Target, the bacterial toxin HicA: MDYSPKRLMKVLEENGWELDRIKSSHHIFKHSETGRTVPIPVHGNRDLGKGLFYKILKQTGINREDL

Starting nanobody, numbered sequentially along the chain: QVQLVESGGGLVQAGGSLRLSCAASGRISKYFIIGWFRQAPGKEREIVGAILWRDGSTYYADSVRGRVTISRDYAQNTVYLQMNSLKPEDTAVYYCAALYGGEIEQALNEDSYIYWGQGTQVTVSS

Structure prediction before any mutation:
């Protein structure tokens, strides 16, 4: 399974999120309609792991079954 | 959600010049680093250079140093690769690609590029 930051960021962008700023090792995405933000730790394309990947999907309201 | 389309490739005589374009559409981030890559037949893809959308800082690979210039056109959402003094060894398919970064040195992280164009062929004859 691909739990990379690259895949997650693409999923976020498909669901109305866009990169707002880069702060240290974190890419801060912001939802264009709600204004909510979510930080994603990015170290190259190092795998986030299943747990963190799905935690971020849950935080952003993206249904993992829609992937 | 972002599409990159290269254009401007073609056949050119050695010593000539060519300008490639990478047109971006969709939601364009100021944090995009746009990288130019090339792949000659039988060789691995290699970076040519890159530009950070936000501040215009650039990187150029040693193999093309002094012969290429990368620039951006904010109004057209387009990045250009100007190639001069072309040599037969510059023959390759040229790709543009995008990743998110705050510093131009991150352009070297090839595995981090999220969006890729389809490529445009450049052929340099002697």
């Amino acid at each position: 399974m691909d739990y990379s930051p690259k895949r997650l960021m693409k999923v976020l962008e498909e669901n109305g999120w866009e990169l707002d700023r880069i702060k240290s090792s974190h890419h801060i995405f912001k939802h264009s309609e709600t204004g909510r933000t979510v930080p994603i730790p990015v170290h190259g394309n190092r795998d986030l792991g299943k747990g963190l990947f799905y935690k971020i999907l849950k935080q952003t309201g993206i249904n993992r079954e829609d992937l | 959600q972002v599409q990159l389309v290269e254009s401007g490739g073609g056949l050119v005589q050695a010593g000539g010049s060519l300008r490639l374009s990478c047109a971006a559409s969709g939601r364009i981030s100021k944090y995009f680093i746009i990288g130019w890559f090339r792949q000659a037949p039988g060789k691995e893809r290699e970076i040519v250079g890159a530009i950070l959308w936000r501040d215009g800082s650039t990187y150029y690979a040693d193999s093309v140093r002094g012969r290429v210039t990368i620039s951006r056109d904010y109004a057209q959402n387009t990045v250009y690769l100007q190639m001069n003094s072309l040599k037969p060894e510059d023959t390759a398919v040229y790709y543009c690609a995008a990743l998110y970064g705050g510093e131009i040195e991150q352009a070297l992280n090839e595995d981090s590029y999220i969006y890729w164009g389809q490529g445009t062929q450049v052929t340099v004859s002697s």

All structures and effects of sequence changes described here are computed predictions, not measurements.

## Y31S/Y100H

The binder's Y31, in CDR1, rests against HicA's L19, R21 and I22. Its Y100, in CDR3, contacts HicA's M9, L19 and H27 and hydrogen-bonds to E13. The variant bearing Y31S/Y100H is predicted to engage the target far less tightly than the reference, the best design so far (here the start). No reliable binding mode emerges. Both side chains shrink, probably sacrificing packing, but their effects cannot be separated.

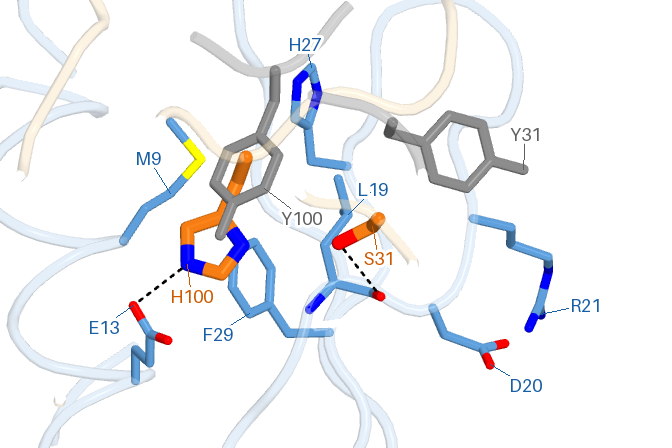
Y31S/Y100H near M9, E13, L19 and R21, with old side chains gray, new ones orange and target residues blue. Throughout, dashed lines are the polar contacts of just the one model drawn; the text goes by what most predictions agree on, which may be fewer bonds.

## S29I

The binder's S29, in CDR1, only grazes the target's L19. With S29I, predicted binding falls sharply, and the binder finds no clear placement. A bulky, branched side chain may crowd the loop here.

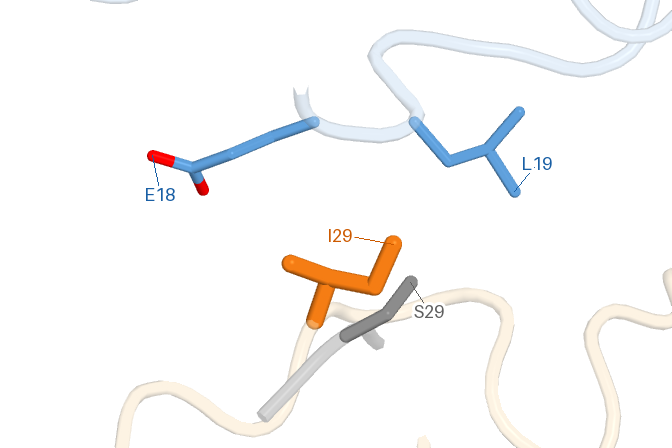
S29I near the target's E18 and L19.

## I28V/I114D

The binder's I28 (CDR1) has no lasting target contact, while I114 (CDR3) leans on HicA's helical K6 and M9. The I28V/I114D complex is likely far looser than the reference's, and its geometry is uncertain. A carboxylate is a poor partner for methionine, though I28V may also contribute.

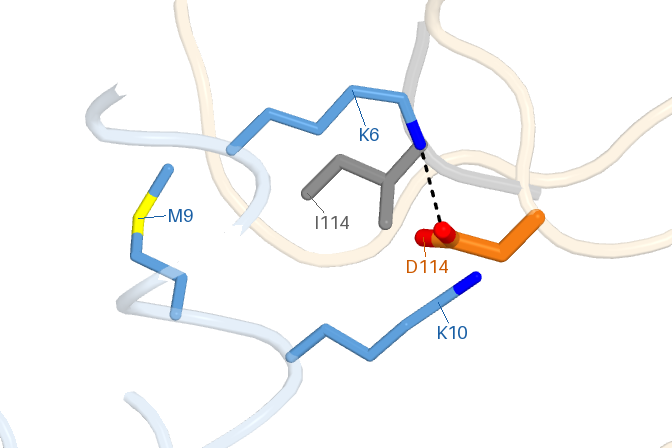
I114D near the target's K6, M9 and K10.

## R27L/I114V

The binder's R27 (CDR1) forms a salt bridge with HicA's E18, and I114 touches K6 and M9. Set against the reference, R27L/I114V is a much weaker predicted binder, with no dependable orientation. Leucine cannot pair with glutamate's charge, and valine has less reach than isoleucine. Either could matter.

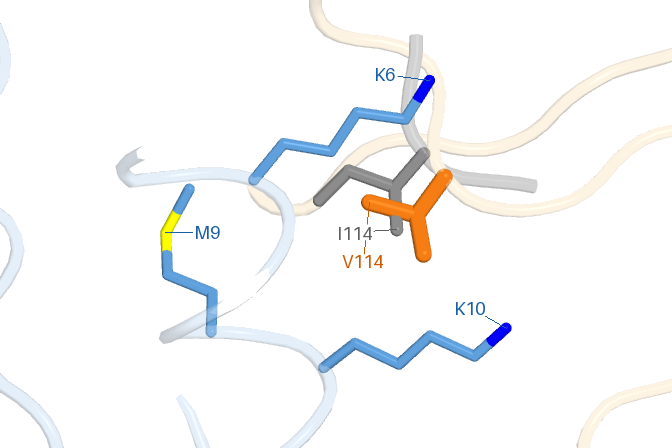
I114V beside the target's K6, M9 and K10.

## Y31Q/Y100H

The binder's tyrosines flank HicA's L19, with Y31 toward I22 and Y100 toward M9. According to the prediction, Y31Q/Y100H binds far worse than the reference, in no settled arrangement. Glutamine does not rescue the pairing with histidine, consistent with a need for tyrosine at one or both sites.

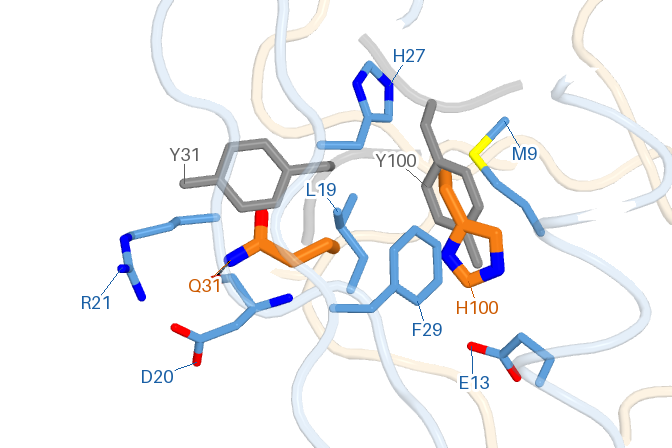
Y31Q/Y100H near the target's M9, E13, L19 and R21.

## L52R/I114D

The binder's L52 (CDR2) makes no regular target contact, whereas I114 covers HicA's K6 and M9. The L52R/I114D variant is expected to hold the target far less tightly than the reference, and cannot be placed reliably. I114D now appears in two poor variants, suggesting that nearby lysines do not compensate for lost nonpolar packing.

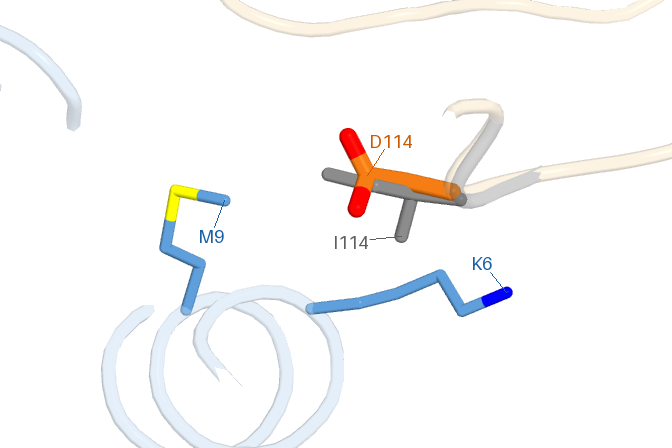
I114D near the target's K6 and M9, with the variant superimposed on the reference's pose.

## Y115K

The binder's Y115 (CDR3) hydrogen-bonds to HicA's E13. Y115K sends predicted binding steeply downward, leaving no trustworthy complex. Although lysine complements glutamate in charge, its flexible chain may position a donor less well than a rigid ring does.

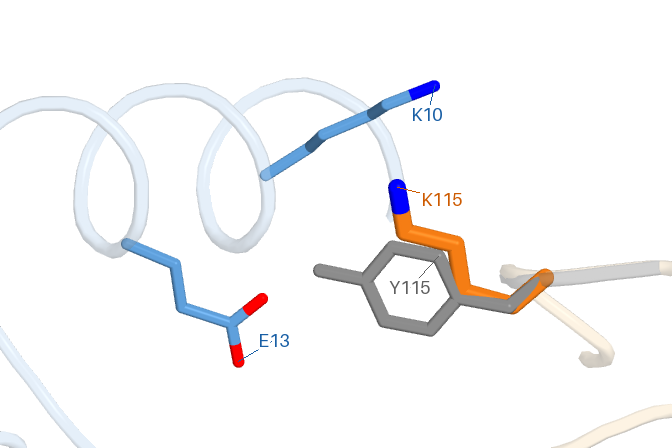
Y115K near the target's K10 and E13, overlaid on the reference's pose.

## G102L

The binder's G102 (CDR3) just brushes the target's I22. The G102L complex is likely tighter than the reference's. Leucine now packs against I22, probably burying nonpolar surface that glycine left exposed. G102L is carried forward.

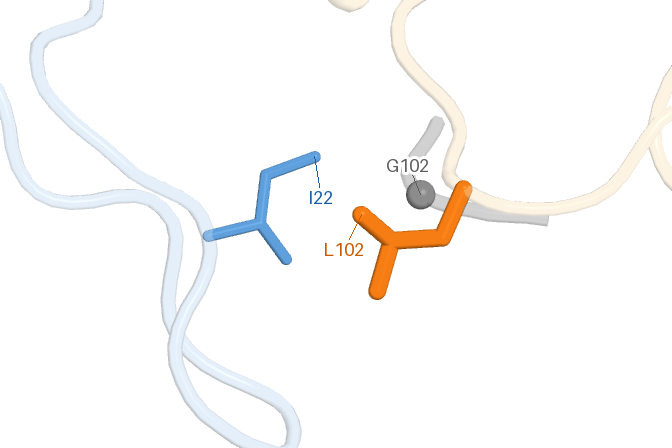
G102L beside the target's I22.

## S112V/I114L

The binder's S112 (CDR3) skims HicA's loop residues G44 and N45, and I114 lies against K6 and M9. Compared with the reference, S112V/I114L is a stronger predicted binder. V112 settles onto G44 and N45, while L114 keeps M9 and gains a backbone hydrogen bond to K10. The binder's Q1 loses contact with the target's E14. A closer nonpolar fit may explain the gain, though neither change is isolated. Both join the reference.

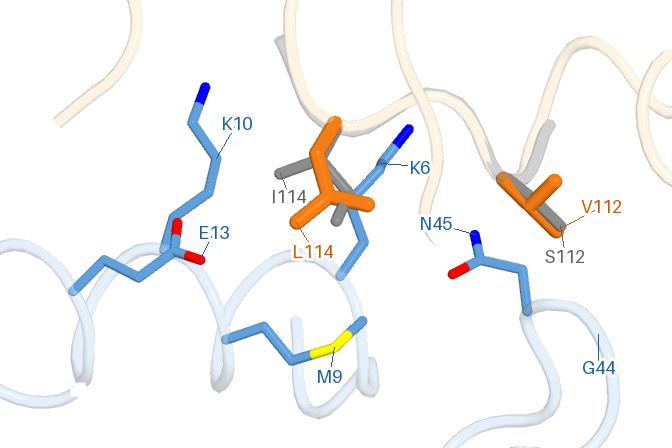
S112V/I114L near the target's K6, M9, K10, G44 and N45.

## Y100F/G101F

The binder's Y100 hydrogen-bonds to HicA's E13 amid M9, L19 and H27, and neighboring G101 lightly touches I22. The prediction has Y100F/G101F binding far worse than the reference, without a well-defined complex. One change removes a hydroxyl donor, and the other adds bulk where the loop may need glycine's flexibility.

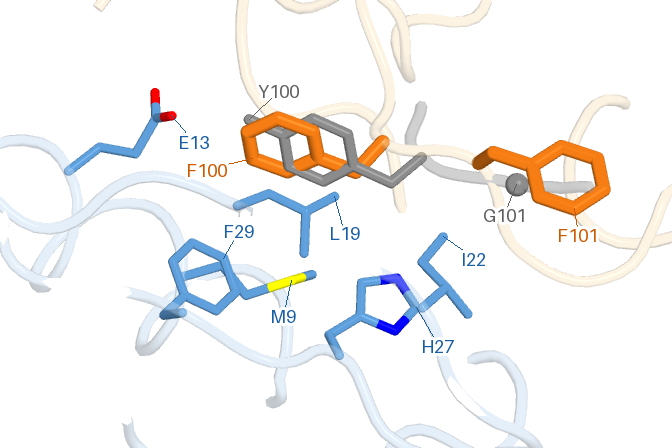
Y100F/G101F near the target's M9, E13, L19 and I22.

## Y113D/Y115K

In the reference, the binder's Y113 (CDR3) hardly meets the target's K6, and Y115 bonds to E13. The variant bearing Y113D/Y115K is predicted to engage HicA much less tightly, with no convincing placement. Offering opposite charges to both target residues evidently does not make up for the lost rings.

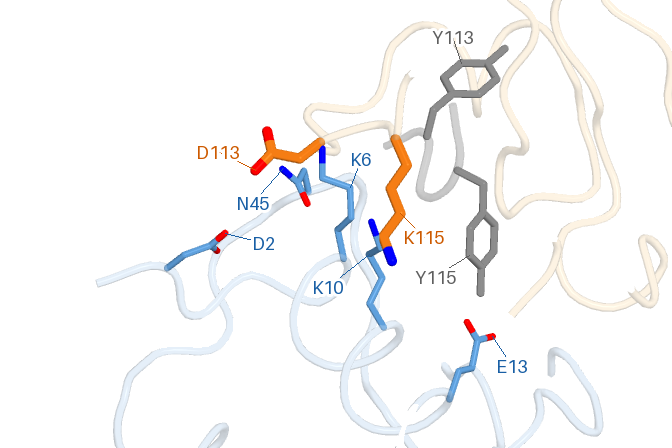
Y113D/Y115K near the target's K6, K10 and E13, superimposed on the reference's pose.

## S29T/Y115K

The binder's S29 lies at the edge of HicA's L19, and Y115 donates a hydrogen bond to E13. For S29T/Y115K, predicted binding moves downward from the reference. K115 forms a salt bridge with E13, which the binder's Q1 also touches, but T29 has no persistent contact and L114 loses its backbone bond to K10. Even an intact salt bridge appears not to replace tyrosine, although S29T may share responsibility.

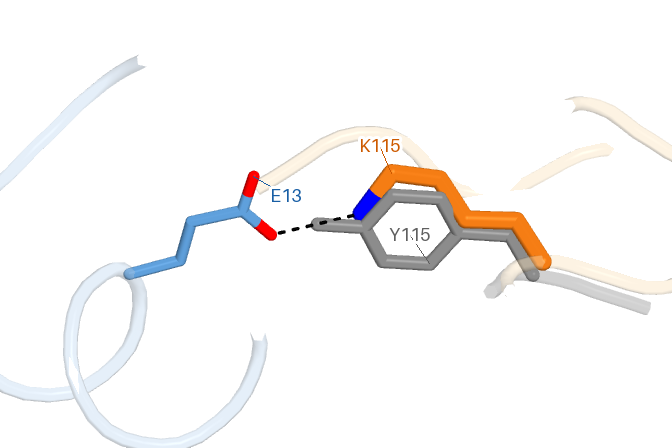
Y115K beside the target's E13.

## L52R/S57V

Neither L52 nor S57, both in the binder's CDR2, touches HicA consistently. The L52R/S57V complex is likely tighter than the reference's. The new residues also stay clear of the target, so contacts do not explain the gain. Both changes are kept, and the result points to I114D as the likelier liability in L52R/I114D.

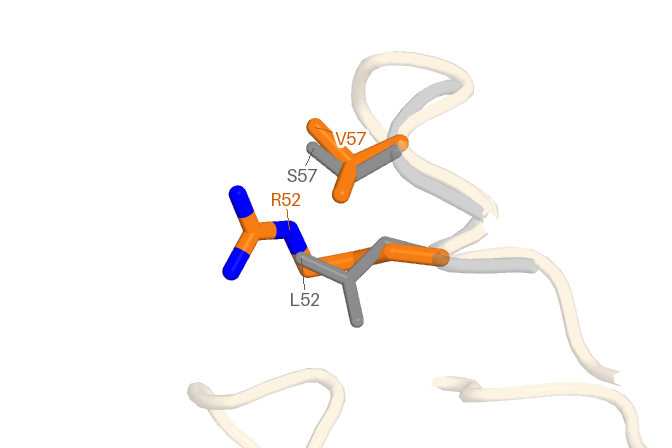
L52R/S57V, with no target residue close enough to be drawn.

## Y31H

The binder's Y31 spans L19, R21 and I22 on a HicA strand. Set against the reference, Y31H is a far weaker predicted binder. Histidine touches the same residues, so the contacts alone do not account for the drop. Its smaller, more polar ring may cover them less effectively.

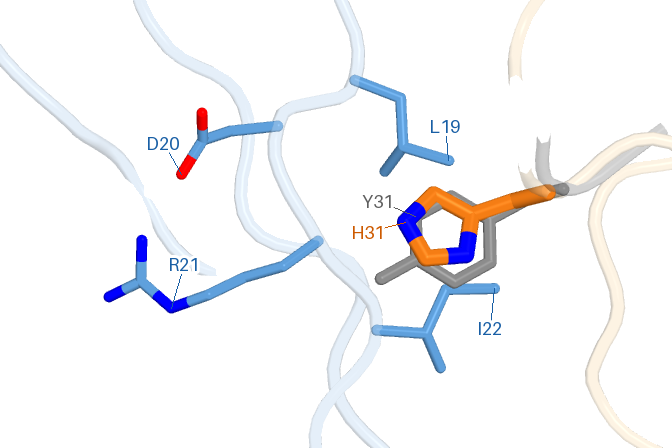
Y31H against the target's L19, R21 and I22.

## Y100F/Y115H

The binder's Y100 and Y115 both hydrogen-bond to HicA's E13, and Y100 also contacts L19 and H27. According to the prediction, Y100F/Y115H binds worse than the reference. H115 keeps its bond to E13. F100 retains the packing and adds the target's M9 and F29, but cannot donate a hydrogen bond, and the binder's L114 leaves M9. Extra nonpolar contact may not repay the missing hydroxyl, though H115 could also contribute.

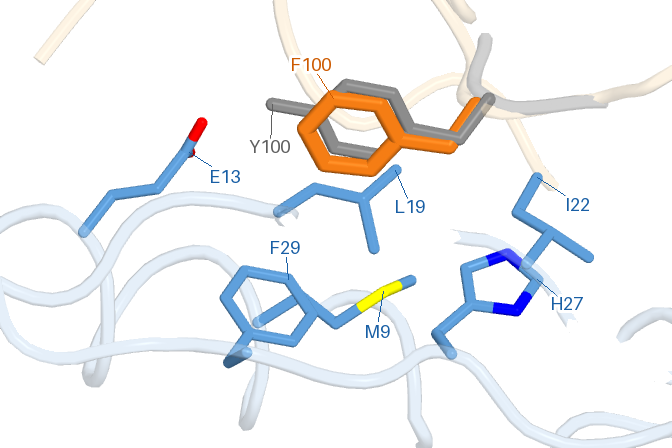
Y100F among the target's M9, E13, L19, H27 and F29.

## Y31F/Y115G

The binder's Y31 sits on HicA's L19, R21 and I22, while Y115 bonds to E13. The Y31F/Y115G variant is expected to engage the target far less tightly than the reference, and its position is unresolved. Glycine removes the side chain that reaches E13, so this result cannot show whether position 31 needs its hydroxyl.

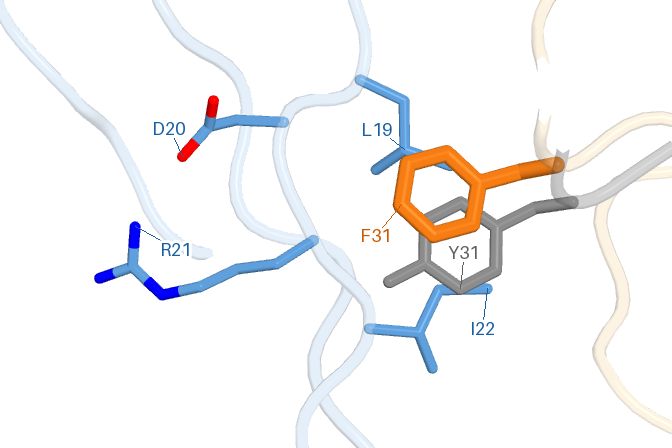
Y31F near the target's L19, R21 and I22.

## What the predictions favor

The best design overall carries L52R/S57V/G102L/S112V/I114L. It is predicted to bind far better than the start, with moderate confidence in the modelled interface.

Final sequence: QVQLVESGGGLVQAGGSLRLSCAASGRISKYFIIGWFRQAPGKEREIVGAIRWRDGVTYYADSVRGRVTISRDYAQNTVYLQMNSLKPEDTAVYYCAALYGLEIEQALNEDVYLYWGQGTQVTVSS

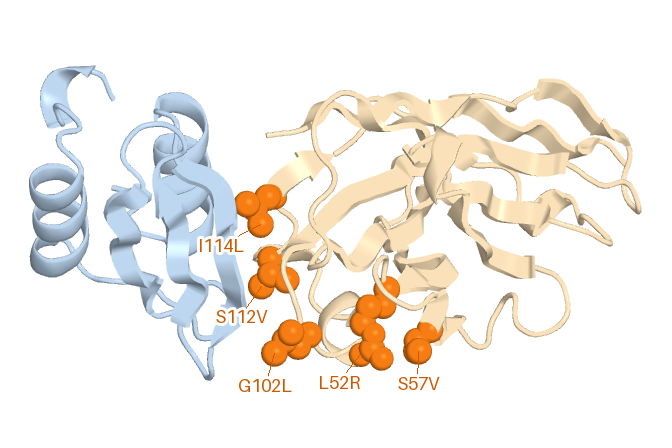
The final complex, with HicA pale blue, the binder pale orange and side chains that differ from the start as orange spheres.

The predictions favor tyrosine at binder positions 31, 100 and 115. Y31 covers the target's L19, R21 and I22, while Y100 combines packing on L19 and H27 with a hydrogen bond to E13, which Y115 also bonds. Single changes support Y31 and Y115, whereas the case for Y100 rests on paired changes, as does that for R27 opposite E18.

Around these rings, medium-sized nonpolar side chains suit the binder: L102 against the target's I22, V112 against G44 and N45, and L114 against K6 and M9. Backbone hydrogen bonds from the binder's D111 to K6 and L114 to K10 tie CDR3 to the helix. R52 and V57 are favored as a pair, without direct contact.

The predictions argue against isoleucine at binder position 29, histidine at 31 and lysine at 115 and, less directly, against aspartate at 114 and bulk at 101. Extending nonpolar packing while keeping the tyrosines fares better than trading existing contacts for complementary charges.